Side-chain replacements in a minibinder against Streptomyces thymidylate synthase

The target is thymidylate synthase from Streptomyces, with the sequence: MPGGTSLSGRTLTEVWEAGLSLFSAPASLHRHDSERGVAFELPGLTLVLERADETSPPPRYAYPGLIGDYTERLFGSERDTSLLYRRMRAWPTANGTALDQIAQATAALRASPDSRAAAFSLWRPEEEYETGYPVSPVSGCFRVIDEAVHLLLVARSVDFWVGAVPELTAFARLSCDVAASLNREPGGLVYHVWSAHVYENDCLAHLMDGGGS

The starting design is a 69-residue minibinder: MFKKIIKKFQKIRKELEKADSKEDLEDLLDELQAIMEEAEDDDYDSSEAEEARYMYMNIKYKIEEKIEK

Computed backbone of the complex, before any changes:
């Protein structure tokens, strides 16, 4: 039954480890054979990171360089070559101007903290249908709830073993930055992904080992 | 042009599954870098370019992890 699984944790480590446990019995998951290998998929997974400012890298995460790469592409020196940065901060409009969707969403909340319109899109139909590699994060929306800024992020697809930690880290930081610009506390990050999957060759031995030291 | 590069990276990923010597792993790193340099004159802000750079970094860090074992 797609979309029925929701997990929460106070920190990135807690929520990622809870999500990983769903892949420990792969016979109950959707099997997907591809050029990249065999994957096991959980359609419609929701993760609630209760504290967007609690993103210390999980001890078991094997690719800390990917956290840095994602961060540099959204916030740092690599952002000028980043499709996601362009979509968020320099969205090309029909008039030839560039739209900063994060600035617009922030301004909506500044004008009205109860706004339900502080949304952004990363999916661009004119481009996504012409590529074999469409963006994975699709859209987001900020809300102020109980004086804190929360982000809902919707993603199409994530390699949960390799890609979830960099993506959650980056968008949690984005939410913290928006909170700071509004002089508000950071809240949580709700991350809904349509295809959460792991590749057998990358992680199955680690998941079955369960903590062999 | 990045579609062709993505296919080359997929082949390296399969070779990485079989590689177990430090020399073989270092040869894969050299091959990976050479493939990425092949694309330096292409358009870097396309979806294909983003996927290629993601694959490059993913494979690179997996090779480096294996070398440290």
């Amino acid at each position: 039954m797609p979309g029925g699984t929701s997990l929460s944790g106070r920190t990135l480590t807690e929520v990622w480890e809870a999500g990983l446990s769903l892949f420990s019995a792969p016979a109950s998951l959707h099997r997907h054979d591809s050029e990249r290998g065999v994957a096991f998929e959980l359609p419609g997974l929701t993760l609630v990171l209760e504290r967007a400012d609690e993103t210390s890298p999980p001890p078991r995460y094997a690719y800390p360089g990917l956290i840095g790469d994602y961060t540099e592409r959204l916030f740092g020196s690599e952002r000028d070559t980043s499709l996601l940065y362009r979509r968020m901060r320099a969205w090309p409009t029909a008039n030839g101007t560039a739209l900063d969707q994060i600035a617009q969403a922030t301004a909506a909340l500044r004008a009205s903290p109860d706004s339900r319109a502080a949304a952004f899109s990363l999916w661009r139909p004119e481009e996504e249908y012409e590529t074999g590699y469409p963006v994975s994060p699709v859209s987001g929306c900020f809300r102020v709830i109980d004086e804190a800024v929360h982000l809902l992020l919707v993603a199409r697809s994530v390699d949960f073993w390799v890609g979830a930690v960099p993506e959650l880290t980056a968008f949690a930081r984005l939410s913290c930055d928006v909170a700071a610009s509004l002089n508000r506390e950071p809240g949580g990050l709700v991350y809904h992904v349509w295809s959460a999957h792991v590749y057998e060759n990358d992680c199955l031995a680690h998941l079955m080992d369960g903590g062999g030291s | 042009m990045f579609k062709k590069i993505i296919k080359k990276f997929q082949k390296i990923r399969k070779e990485l599954e079989k590689a177990d010597s430090k020399e073989d792993l270092e040869d894969l790193l050299d091959e990976l870098q050479a493939i990425m340099e092949e694309a330096e004159d292409d358009d870097y802000d396309s979806s294909e370019a983003e996927e290629a750079r993601y694959m490059y970094m993913n494979i690179k860090y997996k090779i480096e992890e294996k070398i440290e074992k």

All structures and effects described here come from computation, and none has been measured experimentally.

The first candidate carries I6M in helix 1 of the binder, where the isoleucine rests against target Y133. This replacement is predicted to diminish binding relative to the starting design, which remains the baseline. The variant cannot be placed on the target with confidence, so its contacts offer no explanation, although a long, flexible side chain may fit poorly here.

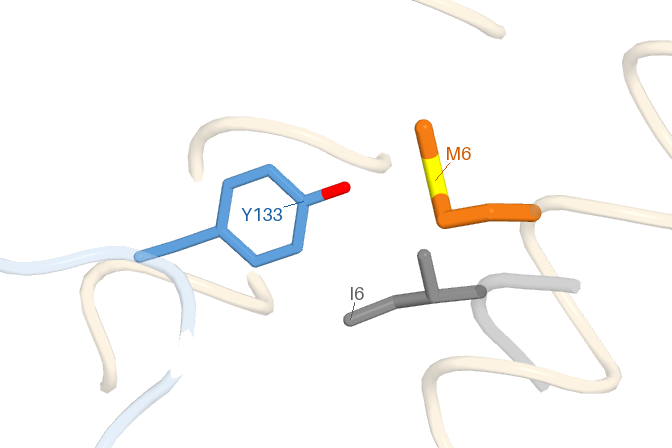
Binder replacement I6M beside target Y133, with the old side chain in gray, the new one in orange and the target in blue. Only one of the repeated predictions is pictured each time, with dashes for its possible hydrogen bonds; a bond that most other predictions lack is treated as absent in the text.

In K3E/I6V/S47H, binder K3 has no stable target partner, I6 lies against target Y133 and S47 against target T131. The combination is predicted to boost binding and becomes the baseline. Binder H47 nestles among target L83, E127, E128, T131 and Y133 and hydrogen bonds to R87 and E128. Binder E3 stays unengaged and V6 only grazes target Y133, which binder F2 now contacts, while binder E48 loses its hydrogen bond to target T131. The histidine, able both to pack and to hydrogen bond, is the likeliest contributor, but its effect is not isolated.

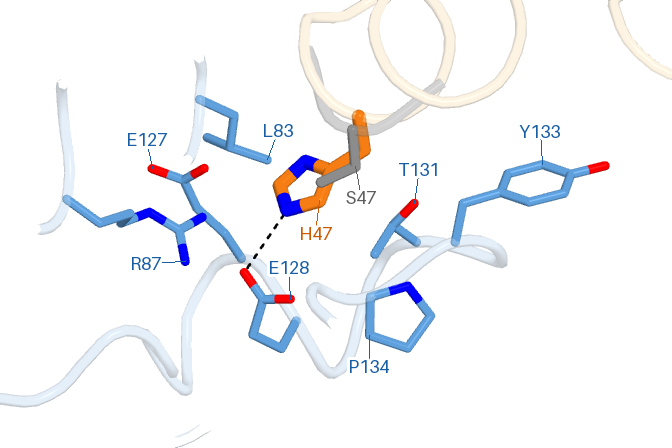
Binder S47H with target L83, R87, E127, E128, T131, Y133 and P134.

E17H/S46D replaces two hydrogen-bonding binder residues, E17 paired with target N201 and S46 with target R86. Binding is predicted to be boosted, and both replacements pass into the baseline. Binder H17 makes only light contact with target N201, whereas D46 forms a salt bridge with target R86. A charged partner for that arginine plausibly accounts for the gain, though the two changes cannot be separated.

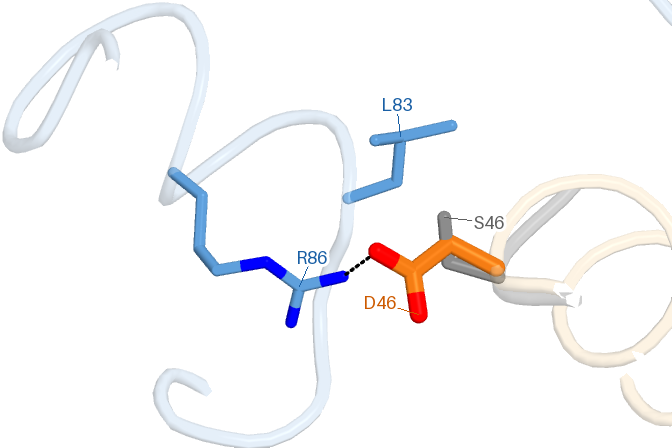
Binder S46D with target L83 and R86.

N58F alters a helix 3 asparagine that only brushes target L66 and V162. The candidate is predicted to diminish binding and is set aside. The phenylalanine packs against target Y63, V162 and D202, and binder Y54 and M57 gain packing too, but the salt bridge to target D202 passes from binder K62 to binder R13. A bulky ring beside this carboxylate may disturb the polar arrangement by more than the added packing repays.

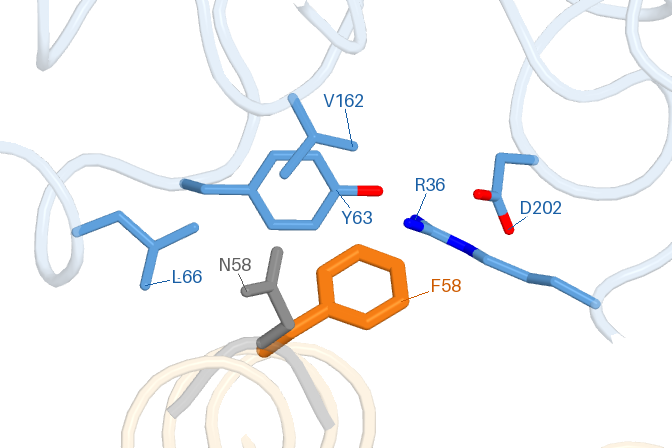
Binder N58F with target R36, Y63, L66, V162 and D202.

The next candidate is D46P/R53Y/K62R. In the baseline, binder D46 pairs with target R86; binder R53 forms salt bridges with target D69 and E78 while lying against R73; and binder K62 contacts target Y63 and pairs with D202, close to R36. Together the replacements are predicted to diminish binding greatly, and none is kept. Binder P46 scarcely reaches target L83 and R86, Y53 retains only the packing against target R73, and R62 still engages target Y63 and D202. Losing the charge at position 46 is a plausible cause, as is proline's constraint on the backbone, but the other replacements may share the blame.

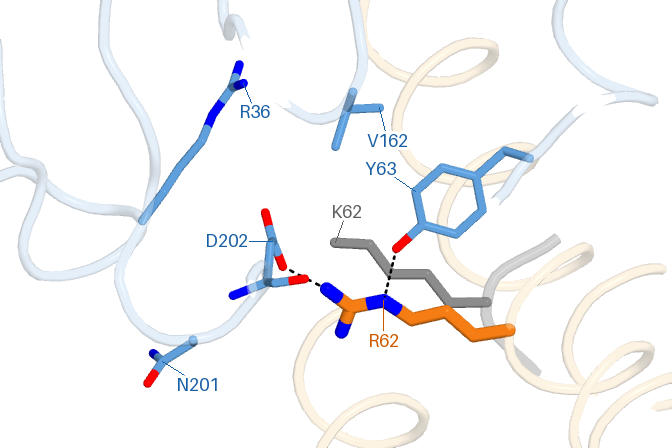
Binder K62R with target R36, Y63, V162, N201 and D202.

N58H returns to the binder asparagine at the edge of target L66 and V162. Histidine is predicted to diminish binding, so the baseline stands. The ring hydrogen bonds to target Y63 and packs against it and V162. Among other shifts, binder M57 loses contact with target D69, and binder Y61 with target L66. Since both a polar and a nonpolar ring are unfavorable here, size may matter more than polarity.

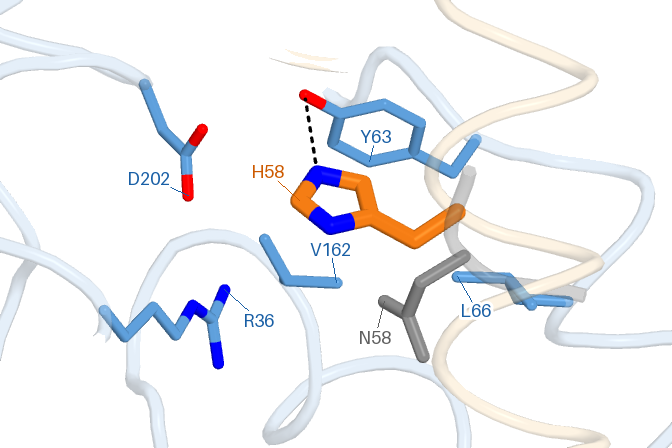
Binder N58H with target R36, Y63, L66, V162 and D202.

E48I/N58L/Y61P changes that same asparagine along with binder E48, which leans on target Y133, and binder Y61, which covers target G65 and L66. The set is predicted to diminish binding sharply and is dropped. No reliable bound arrangement emerges. A proline within helix 3 removes a backbone hydrogen bond as well as the aromatic ring, making it a reasonable but unproven suspect.

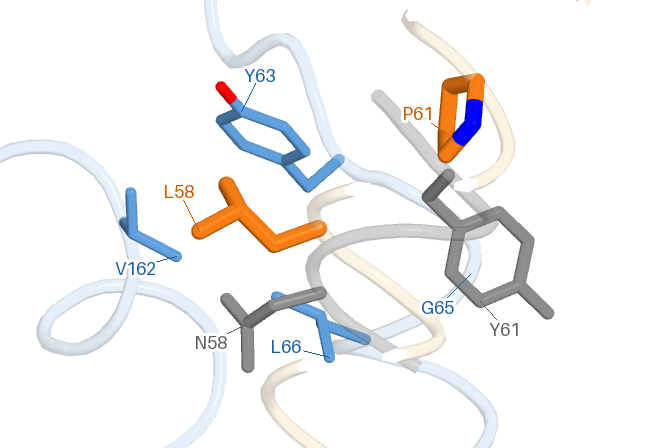
Binder N58L/Y61P with target Y63, G65, L66 and V162.

H47F exchanges the binder histidine that hydrogen bonds to target R87 and E128 amid L83, E127, T131 and Y133. This single replacement is predicted to diminish binding by a wide margin, and the histidine stays. Phenylalanine preserves the packing and even reaches target P134, but it cannot form the hydrogen bonds. The comparison suggests that a ring in this charged site must also satisfy the polar groups it covers.

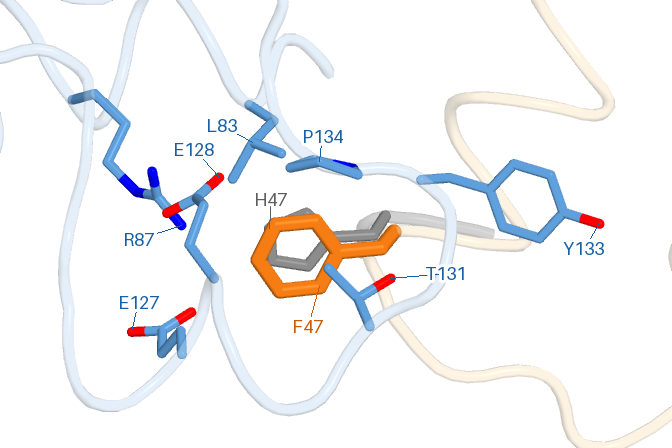
Binder H47F with target L83, R87, E127, E128, T131, Y133 and P134.

R53M acts on the binder arginine that pairs with target D69 and E78 while pressing against the like-charged R73. Methionine is predicted to boost binding and joins the baseline. It gives up the salt bridges but still packs against target R73. Nearby, binder E50 gains contact with target S82 and a hydrogen bond to the backbone of L84, and binder Y54 meets target Y70, although binder H47 packs less against target E128. Relief of repulsion and better seating of the helix probably outweigh the lost ion pairs. The earlier tyrosine also removed this charge, but alongside other changes that could have masked any benefit.

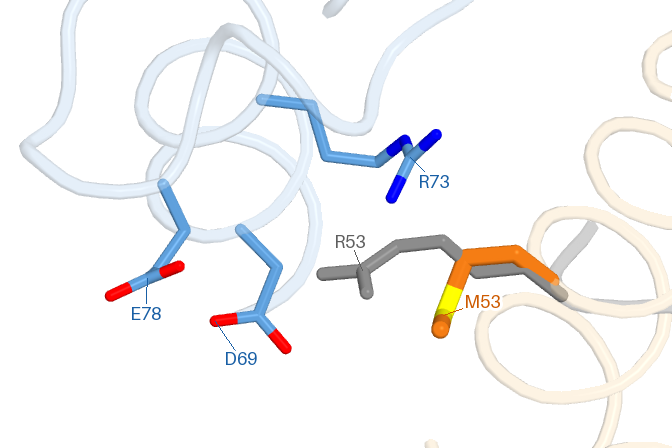
Binder R53M with target D69, R73 and E78.

Q10I concerns a helix 1 glutamine in glancing contact with target R36. Predicted binding is essentially unchanged, and the baseline keeps its glutamine. The isoleucine packs against target E35 and R36, while binder R13 trades its packing against R36 for a hydrogen bond to that residue's backbone and a salt bridge with target D202. The contacts do not explain why these additions bring no net gain.

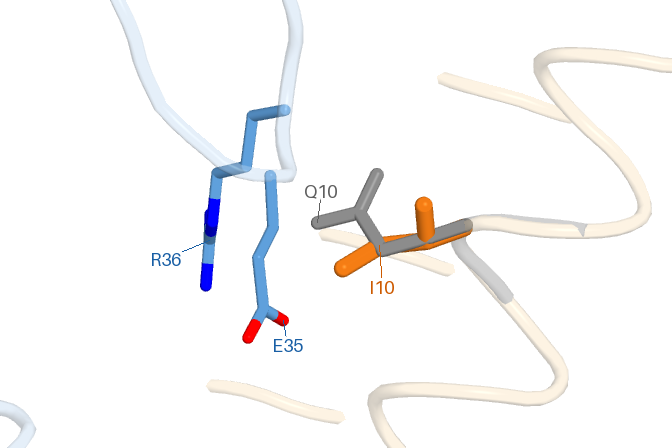
Binder Q10I with target E35 and R36.

Y61N/K62L replaces neighbors in helix 3. Binder Y61 by now lies across target Y63, G65, L66 and D69, with hydrogen bonds to D69 and the G65 backbone, and binder K62 touches target Y63 and pairs with D202. The candidate is predicted to diminish binding and is not adopted. Binder N61 still contacts target G65 and L66 and hydrogen bonds to D69 and the L66 backbone, while binder L62 keeps only target Y63. The smaller surface at position 61, the lost lysine salt bridge or both may be responsible, even though binder R13 takes over target D202.

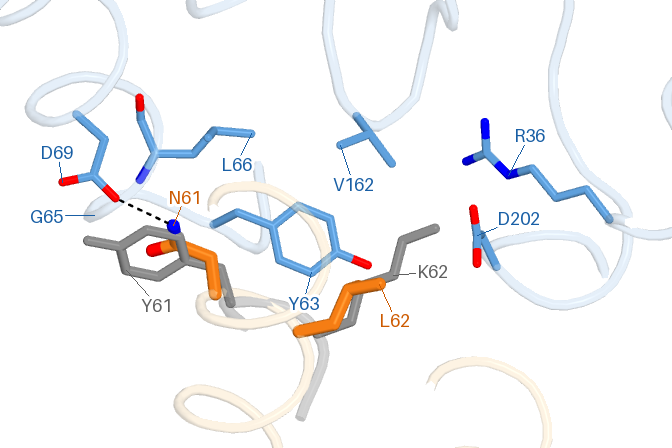
Binder Y61N/K62L with target R36, Y63, G65, L66, D69, V162 and D202.

Three binder glutamates change in E50D/E51I/E65L. E50 forms a salt bridge with target R73 and hydrogen bonds to target S82 and the backbone of L83 and L84; E51 rests on target Y133, and E65 on target Y63. Binding is predicted to be strongly diminished, leaving the baseline as it is. The modelled placement is too uncertain to assign contacts. Aspartate keeps the charge but may be too short to span the partners of E50, although the other replacements could also contribute.

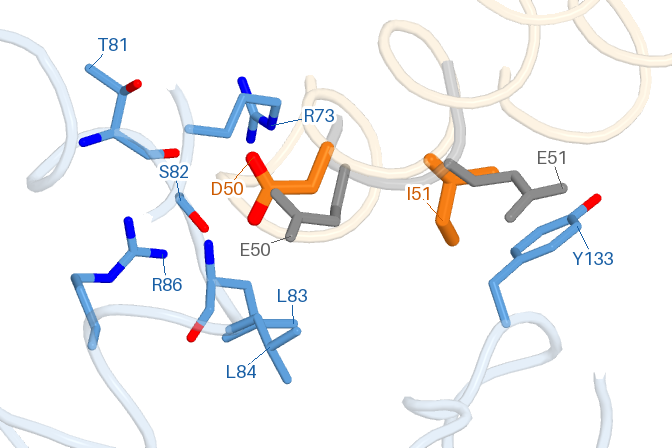
Binder E50D/E51I, laid onto the earlier design's pose, with target R73, T81, S82, L83, L84, R86 and Y133.

H47E revisits the binder histidine bonded to target R87 and E128. Glutamate is predicted to diminish binding and is not retained. It forms a salt bridge with target R87 and keeps some packing, but brings negative charge close to target E127 and E128. This mixed-charge site appears to prefer histidine, which can both donate and accept hydrogen bonds. The salt bridge may explain why the penalty is milder than for phenylalanine.

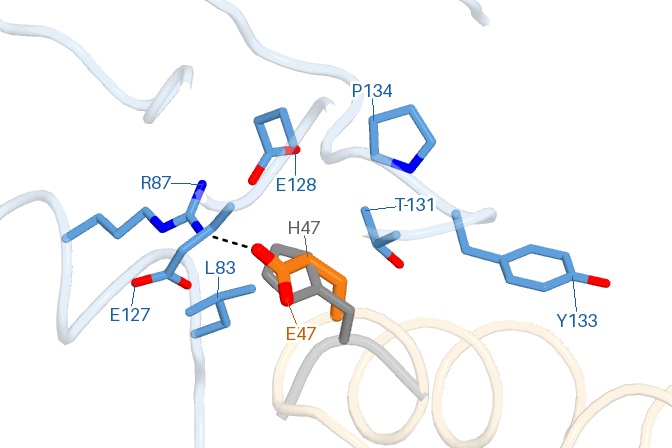
Binder H47E with target L83, R87, E127, E128, T131, Y133 and P134.

E50I changes only the binder glutamate that links target R73 with S82, L83 and L84. It is predicted to diminish binding severely, so E50 remains. There is no trustworthy model of the bound variant, but isoleucine can neither pair with arginine nor accept side-chain hydrogen bonds. The result points to a need for a well-placed carboxylate, consistent with the earlier candidate containing aspartate.

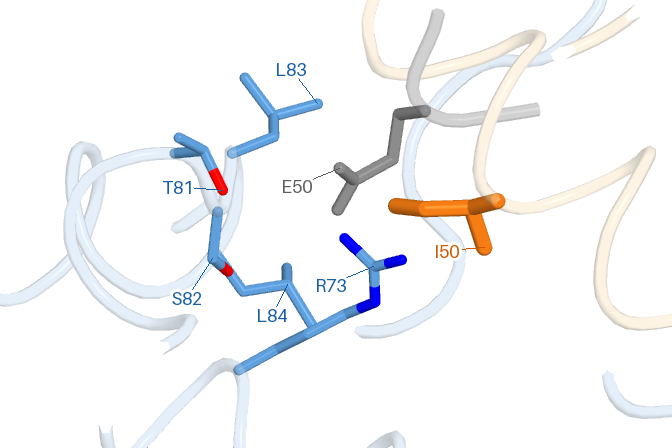
Binder E50I with target R73, T81, S82, L83 and L84.

In Q10D/D46E/M53Y, binder Q10 skims target R36, D46 pairs with target R86 and M53 lies against target R73. The trio is predicted to diminish binding and is discarded. Binder D10 hardly meets target E35, Y53 still packs against target R73, and E46 keeps the salt bridge and touches target L83 but approaches the like-charged E127. Binder H47 loses target Y133, and binder E50 loses its packing against target S82 and its bond to the L84 backbone. The larger side chains may unsettle these neighbors, though no single replacement can be blamed.

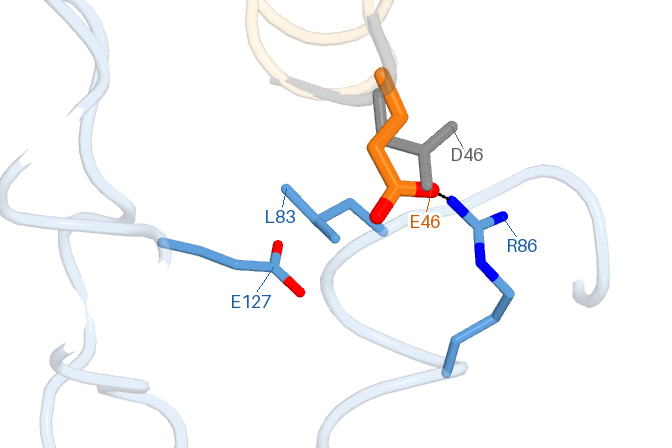
Binder D46E with target L83, R86 and E127.

R13Q/M57L involves binder R13, which sits against the like-charged target R36, and binder M57, which contacts target D69 and R73. The pair is predicted to leave binding about the same and is not carried forward. Binder Q13 largely withdraws from target R36, L57 keeps only target D69, and N58 settles against target V162. Reduced repulsion may offset lost packing, or both positions may simply be tolerant.

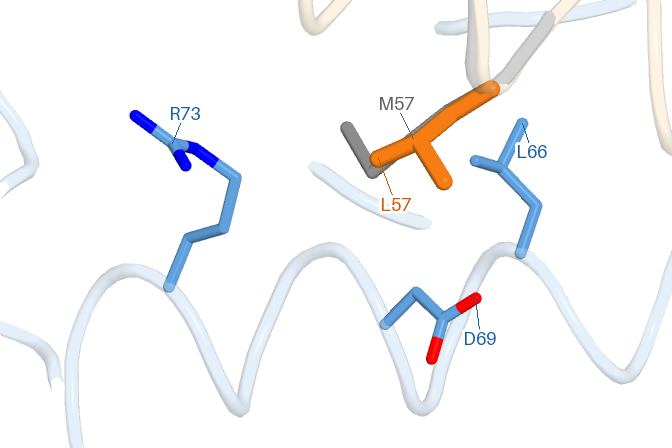
Binder M57L with target L66, D69 and R73.

K69A replaces the binder's C-terminal lysine, which has no persistent contact with the target. No appreciable change in binding is predicted, and the baseline is retained. The alanine is likewise unengaged, which probably explains the indifference.

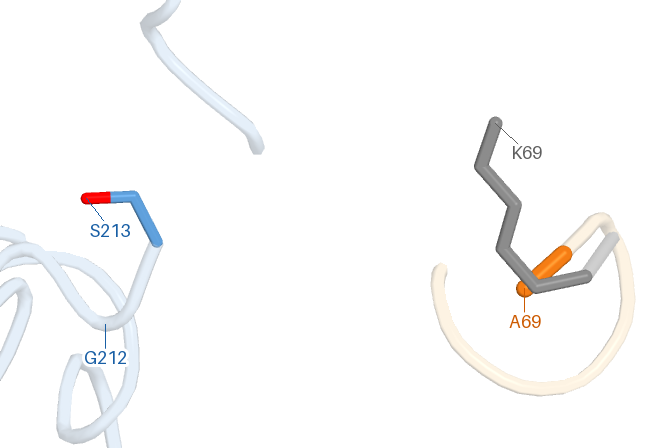
Binder K69A with target G212 and S213.

The best design overall carries K3E/I6V/E17H/S46D/S47H/R53M. Its interface is modelled with confidence, and together these replacements are predicted to boost binding greatly over the starting design. Its sequence is: MFEKIVKKFQKIRKELHKADSKEDLEDLLDELQAIMEEAEDDDYDDHEAEEAMYMYMNIKYKIEEKIEK

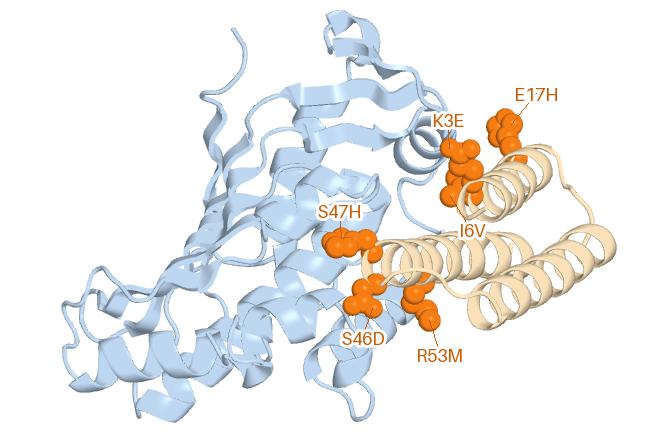
The final complex, with the target in pale blue, the binder in pale orange and side chains that differ from the start as orange spheres.

The predictions favor a binder that engages this target mainly through helix 3, with the clearest evidence at positions 47 and 50. Position 50 calls for a glutamate that reaches both target R73 and the S82 to L84 segment. Position 47 is best served by histidine, which packs while hydrogen bonding to target R87 and E128. At position 53, a neutral, flexible methionine is preferred to arginine beside target R73. Combined replacements give less direct support for an aspartate at 46 facing target R86, a tyrosine at 61 across target Y63, G65, L66 and D69, and a lysine at 62 paired with target D202. Binder F2, E48 and E51 add packing around target Y133.

The predictions disfavor nonpolar side chains at binder positions 47 and 50, a negative charge at 47, rings at 58 and methionine at 6, and they suggest caution with proline in helix 3. The changes Q10I, R13Q/M57L and K69A make little difference. Extra packing alone does not reliably boost predicted binding to this surface, which appears to reward side chains that match its charges and satisfy its hydrogen-bonding groups.